# Fitting a nanobody to ribosome-binding factor A

The binder covers a glutamate-rich helix and the adjoining loop on ribosome-binding factor A from Bryobacterales. Plausible as they may seem, all structures and outcomes here are computed, not measured.

Target: MDELRTRRVSETMREELSELIRFESSDPRLAEVDVTEVIVASDLRRADVLVSLPPGEAARQAALEGLEHARGYLKRQLAQRIDVHRMPELRFVPDSETSGAPLGRLLRRIRRGRPREDAPGKPE

Starting nanobody: QVQLVESGGGLVQAGDSLRLSCAASGRTSSLELVAWFRQAPGKEREFVAAIALRSGRPYYADSVRGRFTISKDNAKNTVNLRMNSLKSEDTAIYYCAAPGRRGRVKLPDPGDYDYWGQGTQVTVSS

In silico complex, binder last:
Amino acid sequence: MDELRTRRVSETMREELSELIRFESSDPRLAEVDVTEVIVASDLRRADVLVSLPPGEAARQAALEGLEHARGYLKRQLAQRIDVHRMPELRFVPDSETSGAPLGRLLRRIRRGRPREDAPGKPE
Amino acid sequence: QVQLVESGGGLVQAGDSLRLSCAASGRTSSLELVAWFRQAPGKEREFVAAIALRSGRPYYADSVRGRFTISKDNAKNTVNLRMNSLKSEDTAIYYCAAPGRRGRVKLPDPGDYDYWGQGTQVTVSS
């Protein structure tokens, strides 16, 4: 899958996962979880789902457990909403929120360290 | 920052249809969901329906599922509620509302909504 389509799939997955967690979850452990970025591998085997978690070690652990419990459901819901040949496995990765530069933005910059292939003339 | 204005309310007979509109203005680019609530005299506000603005995915309370349809019109920046097969129990002031912050939104919970319109009266006579 080419780089442009990979970015489109990643952004679509971020949007759909955010809606699922924000509007359709009943699990109280996910109440303060926010999906900040999704990075899909070009072979569609894995998607790193970067998440902002509530403060406090116990709350963070509960949120990660809630995400793992929901993983199969989230994958099934995404399969109904996204047109891809293979639905990647979801890997939840805590995003660093303390720096003021969320990990998702940093990871996008790392991907840009190769040729900048954002849509021409469309700044973010 | 965001203003919501309802329109389309009125007096109708049981079995009739009615269409409500919610017009959004101001800093609407941050809106991700719009919901309709209703409040009958002496009762608490009750969730009716919501629509996720990015996907167009609707959500309905059980009491209105199959009778009401929520939709969006991106060109007019409005959210519409078409109400069919109205019953006297649908009599209420109808409000549109939107959350203003990130995080989970318990759709039926009015406390999770930051922006509210002033309401439009719907009266269904038998």
């Amino acid at each position: 899958m080419d780089e442009l389509r990979t970015r489109r799939v990643s952004e679509t997955m971020r949007e759909e996962l955010s809606e699922l967690i924000r509007f359709e979850s009943s699990d109280p452990r996910l109440a303060e979880v926010d999906v900040t970025e999704v990075i899909v591998a070009s072979d569609l085997r894995r998607a790193d789902v970067l998440v902002s978690l509530p403060p406090g070690e116990a709350a963070r652990q509960a949120a990660l457990e809630g995400l793992e419990h929901a993983r199969g459901y989230l994958k099934r819901q995404l399969a109904q909403r996204i047109d891809v040949h293979r639905m990647p496995e979801l890997r939840f990765v805590p995003d660093s929120e303390t720096s003021g530069a969320p990990l998702g933005r940093l990871l996008r910059r790392i991907r840009r360290g190769r040729p900048r292939e954002d849509a021409p003339g469309k700044p973010e | 920052q965001v203003q919501l204005v309802e329109s389309g309310g009125g007096l109708v007979q049981a079995g009739d249809s009615l269409r409500l509109s919610c017009a959004a203005s101001g800093r609407t680019s941050s809106l991700e969901l719009v919901a309709w609530f209703r409040q009958a005299p002496g009762k608490e506000r009750e969730f009716v329906a919501a629509i996720a603005l990015r996907s167009g995915r609707p959500y309905y309370a059980d009491s209105v599922r199959g009778r009401f349809t929520i939709s969006k019109d991106n060109a007019k920046n409005t959210v519409n509620l078409r109400m069919n097969s109205l019953k006297s129990e649908d009599t209420a002031i109808y409000y549109c509302a939107a959350p203003g912050r990130r995080g989970r939104v318990k759709l039926p919970d009015p406390g999770d909504y930051d922006y509210w319109g002033q309401g439009t009266q719907v009266t269904v006579s038998s």

Numbering is sequential along each chain, without an antibody scheme. Each variant edits the working design, the best nanobody so far, and is compared with it.

## 1. A52G + G103E + V105M

Problem: What happens with A52G in CDR2 and G103E + V105M in CDR3?

Solution: Predicted affinity is much lower, with no reliable pose. Binder Ala52 and Val105 originally rest against target Phe23, while Gly103 and Val105 hydrogen-bond through their backbones to target Arg22. Any of the edits could disturb this close fit.

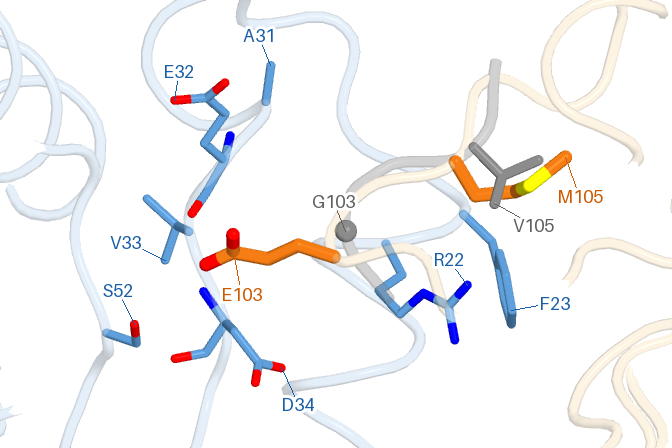
V105M and G103E near target Arg22 and Phe23, with old side chains gray, new ones orange and target residues blue. Each close-up shows one of several predicted models, with close polar atoms joined by dashes; the text goes by what most predictions agree on, which may be fewer bonds.

## 2. P99Y + R102D

Problem: How does CDR3 respond to P99Y + R102D?

Solution: The variant ranks far lower. Binder position 99 only grazes target Arg22, before and after. Binder Asp102 gains a salt bridge to target Arg112, but the pose shifts, so the new pairing may come at the expense of overall fit.

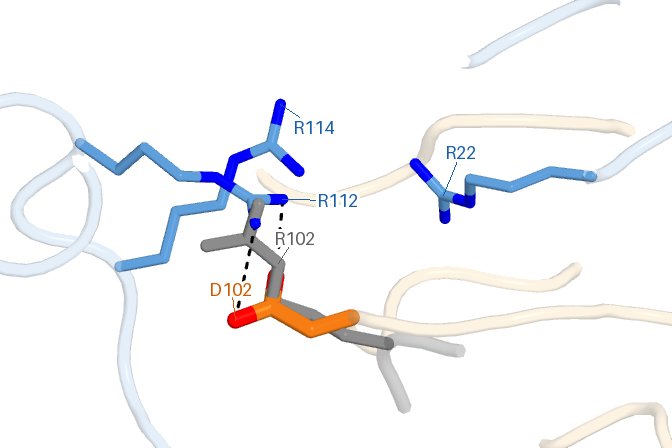
R102D with target Arg22, Arg112 and Arg114.

## 3. S55R + G100H + R104L

Problem: What follows from S55R in CDR2 with G100H + R104L in CDR3?

Solution: Predicted binding is stronger, and this becomes the working design. Binder Ser55 hydrogen-bonded to target Glu19; Arg55 keeps a backbone bond there and forms salt bridges with Glu15 and Glu16, though binder Arg57 loses its bridge to Glu16.

Binder Leu104 gives up arginine's hydrogen bonds and nestles against target Ile21, Ser25 and Ala31. His100 makes no lasting contact. Both charge pairing and nonpolar packing may contribute.

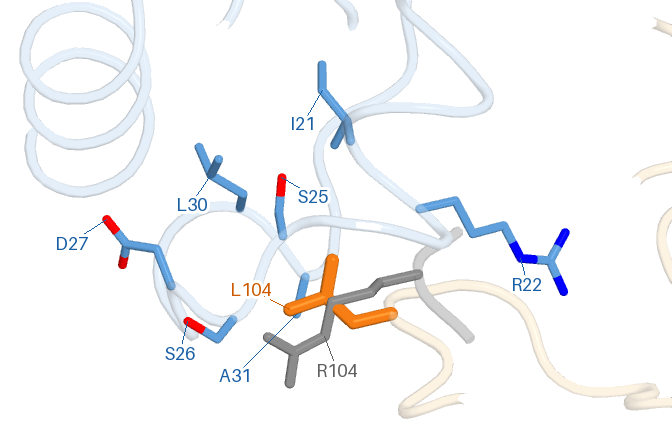
R104L among target Ile21, Ser25, Asp27 and Ala31.

## 4. R55S + P110V

Problem: Where does R55S in CDR2 lead when paired with P110V in CDR3?

Solution: Predicted affinity is far lower. Binder Ser55 bonds to target Glu19 but forfeits the bridges to Glu15 and Glu16, a likely cost. Binder position 110 stays clear of the target, though removing proline could loosen the loop.

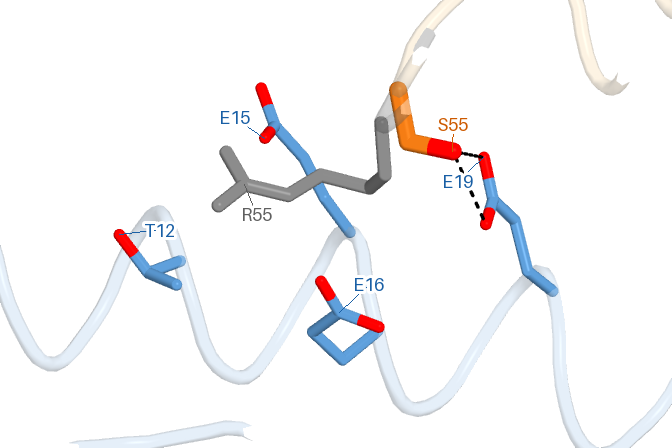
R55S beside target Glu15, Glu16 and Glu19.

## 5. R57Y + G103I

Problem: What do the bulky side chains of R57Y + G103I do?

Solution: By the model, this variant is much less likely to bind, and its placement is uncertain. Binder Arg57 lay against target Arg81 despite their like charges. Tyrosine removes that repulsion, but branched Ile103 may crowd the binder's backbone contact with target Arg22.

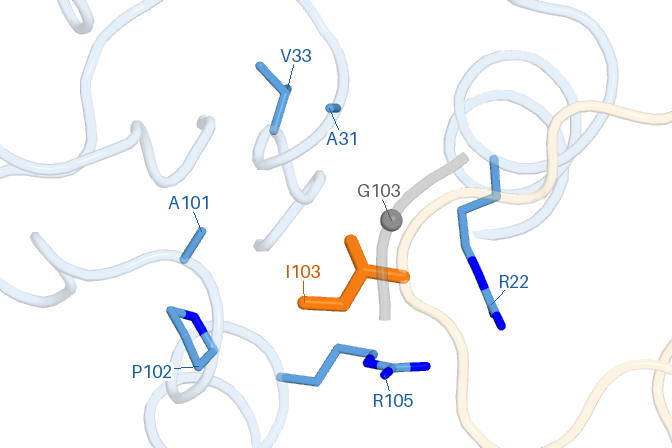
G103I near target Arg22, Ala31 and Val33.

## 6. E32D + L104I

Problem: How do the conservative edits E32D in CDR1 and L104I in CDR3 fare?

Solution: The variant ranks higher, and both edits carry forward. The shorter binder Asp32 keeps the salt bridge to target Arg22 and now packs against Arg22 and Phe23. Binder Ile104 trades target Ile21 for Leu30 and adds a backbone hydrogen bond with Ala31. Either could tighten the fit.

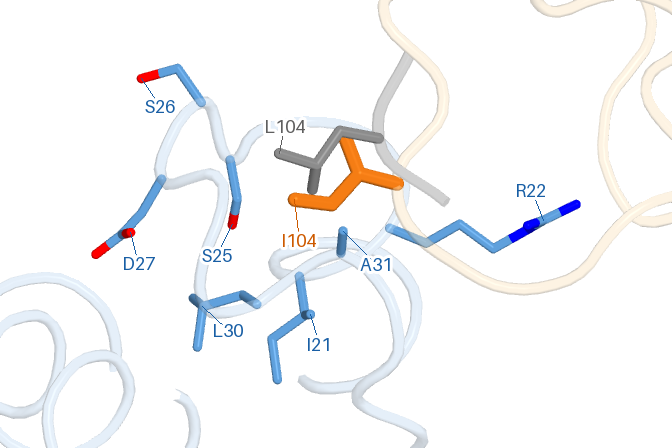
L104I among target Ile21, Ser25, Leu30 and Ala31.

## 7. Y59H + I104L

Problem: What comes of Y59H in CDR2 together with I104L?

Solution: Predicted affinity is higher, making this the working design. Binder His59 still leans on target Glu24, without tyrosine's hydrogen bond. The pose shifts: binder Leu104 loses the backbone bond but touches target Ile21, Ser26, Leu30 and Ala31, while binder Arg54 gains packing on Glu15 and a backbone bond to Glu19. The benefit may lie in this reseating.

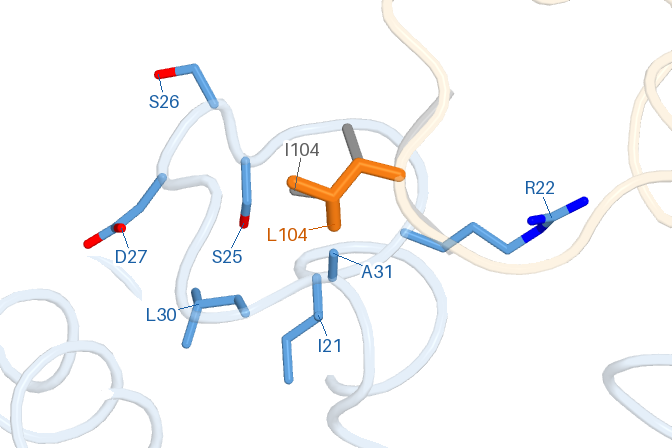
I104L among target Ile21, Ser26, Leu30 and Ala31.

## 8. R102T + V105M

Problem: What is the effect of R102T + V105M in CDR3?

Solution: Predicted binding is much weaker. Binder Arg102 by now forms a salt bridge with target Asp34, which neutral threonine loses. Binder Met105 keeps valine's contacts with target Arg22 and Phe23, but the pose moves. The lost bridge is a suspect, though methionine's length may also matter.

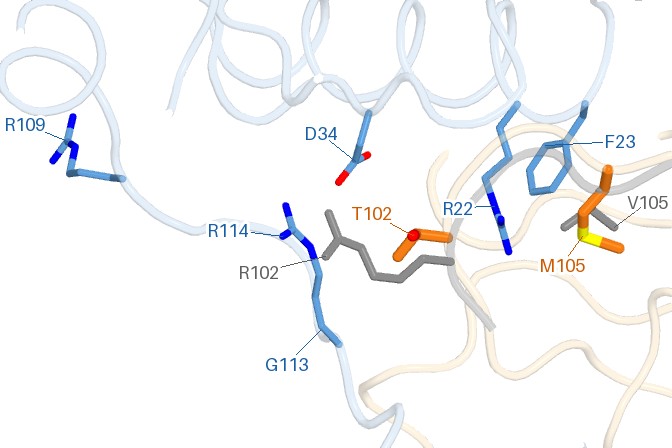
V105M and R102T with target Arg22, Phe23 and Asp34.

## 9. D32S + G103R

Problem: How does the model judge D32S + G103R?

Solution: It ranks the variant far lower and finds no dependable pose. Serine lacks the charge that paired binder Asp32 with target Arg22, and binder Arg103 puts bulk and positive charge beside that same arginine. Both are plausible liabilities.

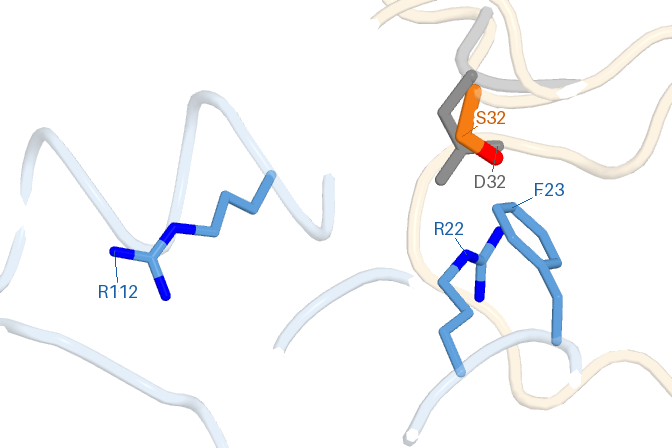
D32S near target Arg22 and Phe23.

## 10. D32Q + H59A + R102L

Problem: What about D32Q + H59A + R102L, one edit per CDR?

Solution: Binding is much less likely, by the model, and the pose is unresolved. The edits remove the charges that paired with target Arg22 and Asp34, and the ring that covered Glu24. Their separate costs are unknown.

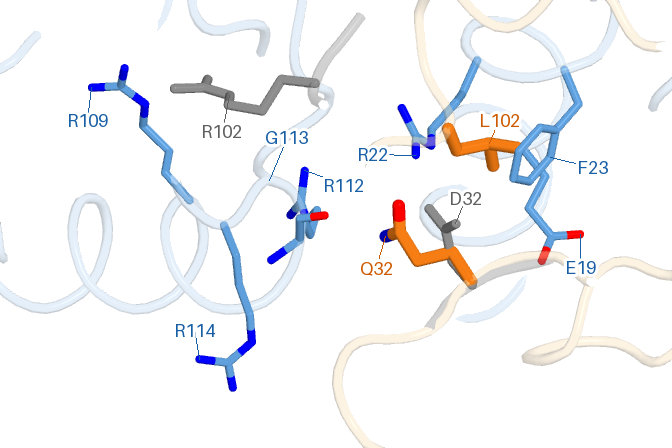
R102L and D32Q with target Glu19, Arg22 and Phe23.

## 11. A52F + L53Y + H100E

Problem: What results from A52F + L53Y in CDR2 with H100E in CDR3?

Solution: Predicted affinity is far lower, and no convincing pose emerges. Binder Ala52 sat snugly against target Glu19 and Phe23, perhaps leaving no room for a ring. Binder Leu53 and His100 only brushed the target, so their contacts explain little.

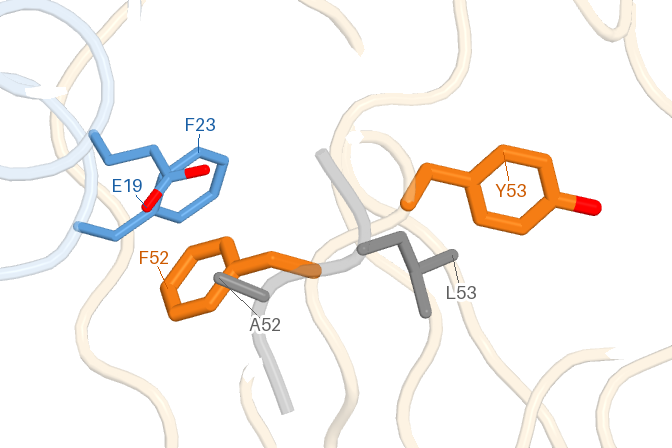
A52F and L53Y beside target Glu19 and Phe23.

## 12. H59Y + L104F

Problem: How do the aromatic edits H59Y + L104F compare?

Solution: The variant ranks lower. Binder Tyr59 regains its hydrogen bond to target Glu24, and Phe104 makes a backbone bond with Ala31. However, Phe104 misses target Ile21 and Leu30, and binder Arg54 loses its bond to Glu19. Leucine may fit this nonpolar patch better.

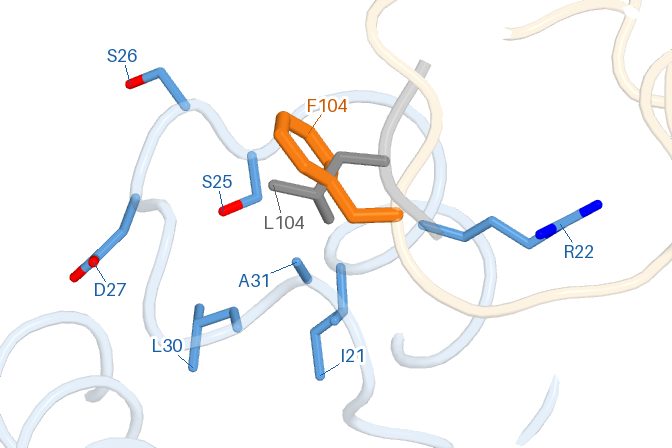
L104F among target Ile21, Arg22, Leu30 and Ala31.

## 13. S29G + R101H

Problem: What do S29G in CDR1 and R101H in CDR3 bring?

Solution: Predicted binding is essentially unchanged, and the working design stays. Binder position 29 has no lasting target contact either way. Position 101 bonds to target Arg22 through its backbone, which histidine supplies just as arginine does.

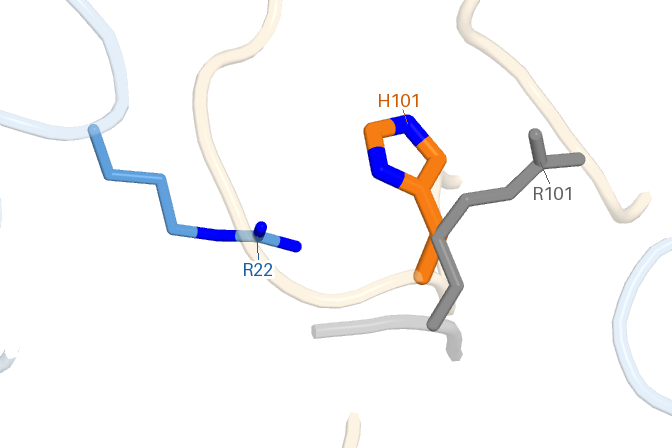
R101H beside target Arg22.

## 14. D32E + R54P + R102L

Problem: Where does the combination D32E + R54P + R102L land?

Solution: It ranks much lower, without a trustworthy pose. Binder Glu32 paired with target Arg22 in the starting design, so suspicion falls more on the other edits. They remove the charges facing target Glu15 and Asp34, and proline also constrains the CDR2 backbone.

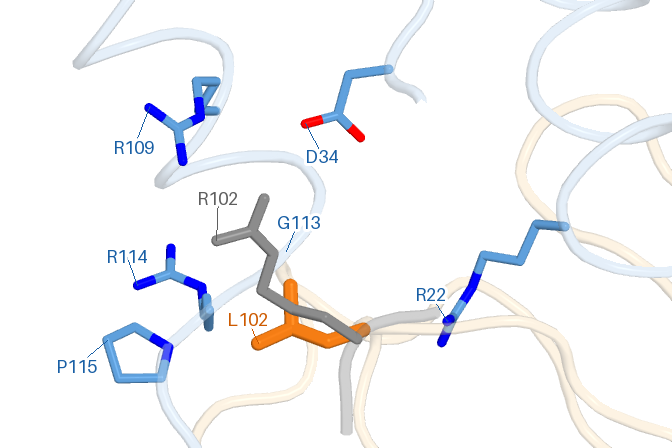
R102L near target Arg22 and Asp34.

## 15. L53G + R57T + D114E

Problem: What happens with L53G + R57T in CDR2 and D114E in CDR3?

Solution: Predicted binding is far weaker. Binder Thr57 avoids the like charge of target Arg81 but loses the packing there. Binder Arg54 and Arg55 both lose packing on target Glu15, and Arg55 its bridge to it, suggesting that CDR2 is unsettled. Binder Gly53 still just skims target Glu19, and Glu114 makes no lasting contact.

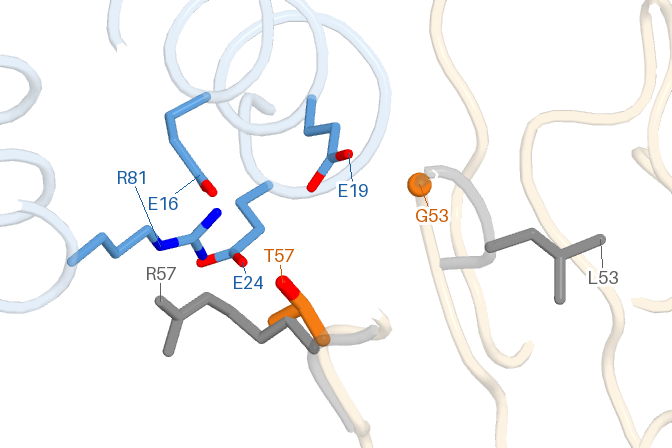
R57T and L53G with target Glu16, Glu19 and Arg81.

## 16. R55S + H100G + L104R

Problem: How does R55S + H100G + L104R, restoring starting residues, perform?

Solution: Predicted affinity is lower. Binder Ser55 loses the bridges to target Glu15 and Glu16, and Gly100 drops out of contact. Binder Arg104 hydrogen-bonds to the target backbone from Ser25 to Asp27 but abandons Ile21 and Leu30. These bonds apparently do not repay the losses.

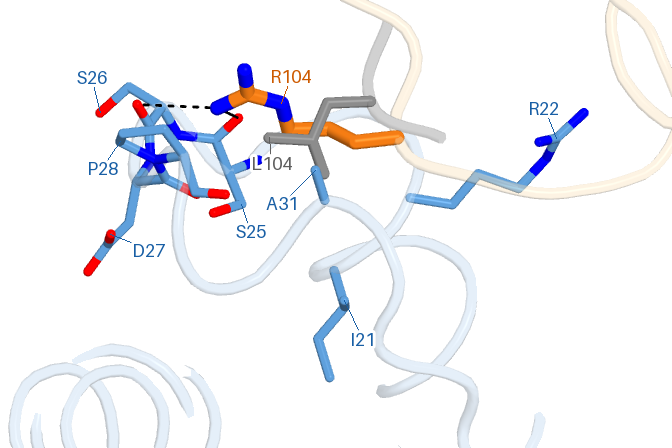
L104R among target Ile21, Ser25, Ser26 and Asp27.

## What the target wants

Variant 7 is the best design overall, carrying E32D + S55R + Y59H + G100H + R104L. It ranks far higher than the start, with a confidently predicted interface.

Final nanobody: QVQLVESGGGLVQAGDSLRLSCAASGRTSSLDLVAWFRQAPGKEREFVAAIALRRGRPHYADSVRGRFTISKDNAKNTVNLRMNSLKSEDTAIYYCAAPHRRGLVKLPDPGDYDYWGQGTQVTVSS

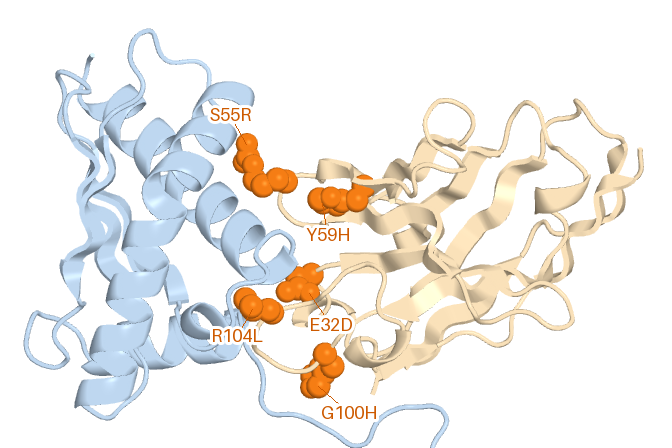
The final complex, with the target pale blue, the binder pale orange and side chains that differ from the start as orange spheres.

Edits always came in groups, so single-position preferences are inferences. The predictions favor arginines at binder positions 54 and 55 facing target Glu15 and Glu16, and at 102 facing Asp34. Target Arg22 suits an acid, preferably Asp32, and backbone hydrogen bonds from binder residues 101, 103 and 105.

Target Phe23 suits the compact nonpolar side chains of binder Leu33, Ala52 and Val105, with Leu107 alongside. The patch of target Ile21, Leu30 and Ala31 favors an aliphatic residue at binder 104, and binder His59 covers target Glu24.

The predictions discourage replacing binder Gly103, putting a large ring at 52, stripping out salt bridges, or discarding Arg57 merely because it neighbors a like charge.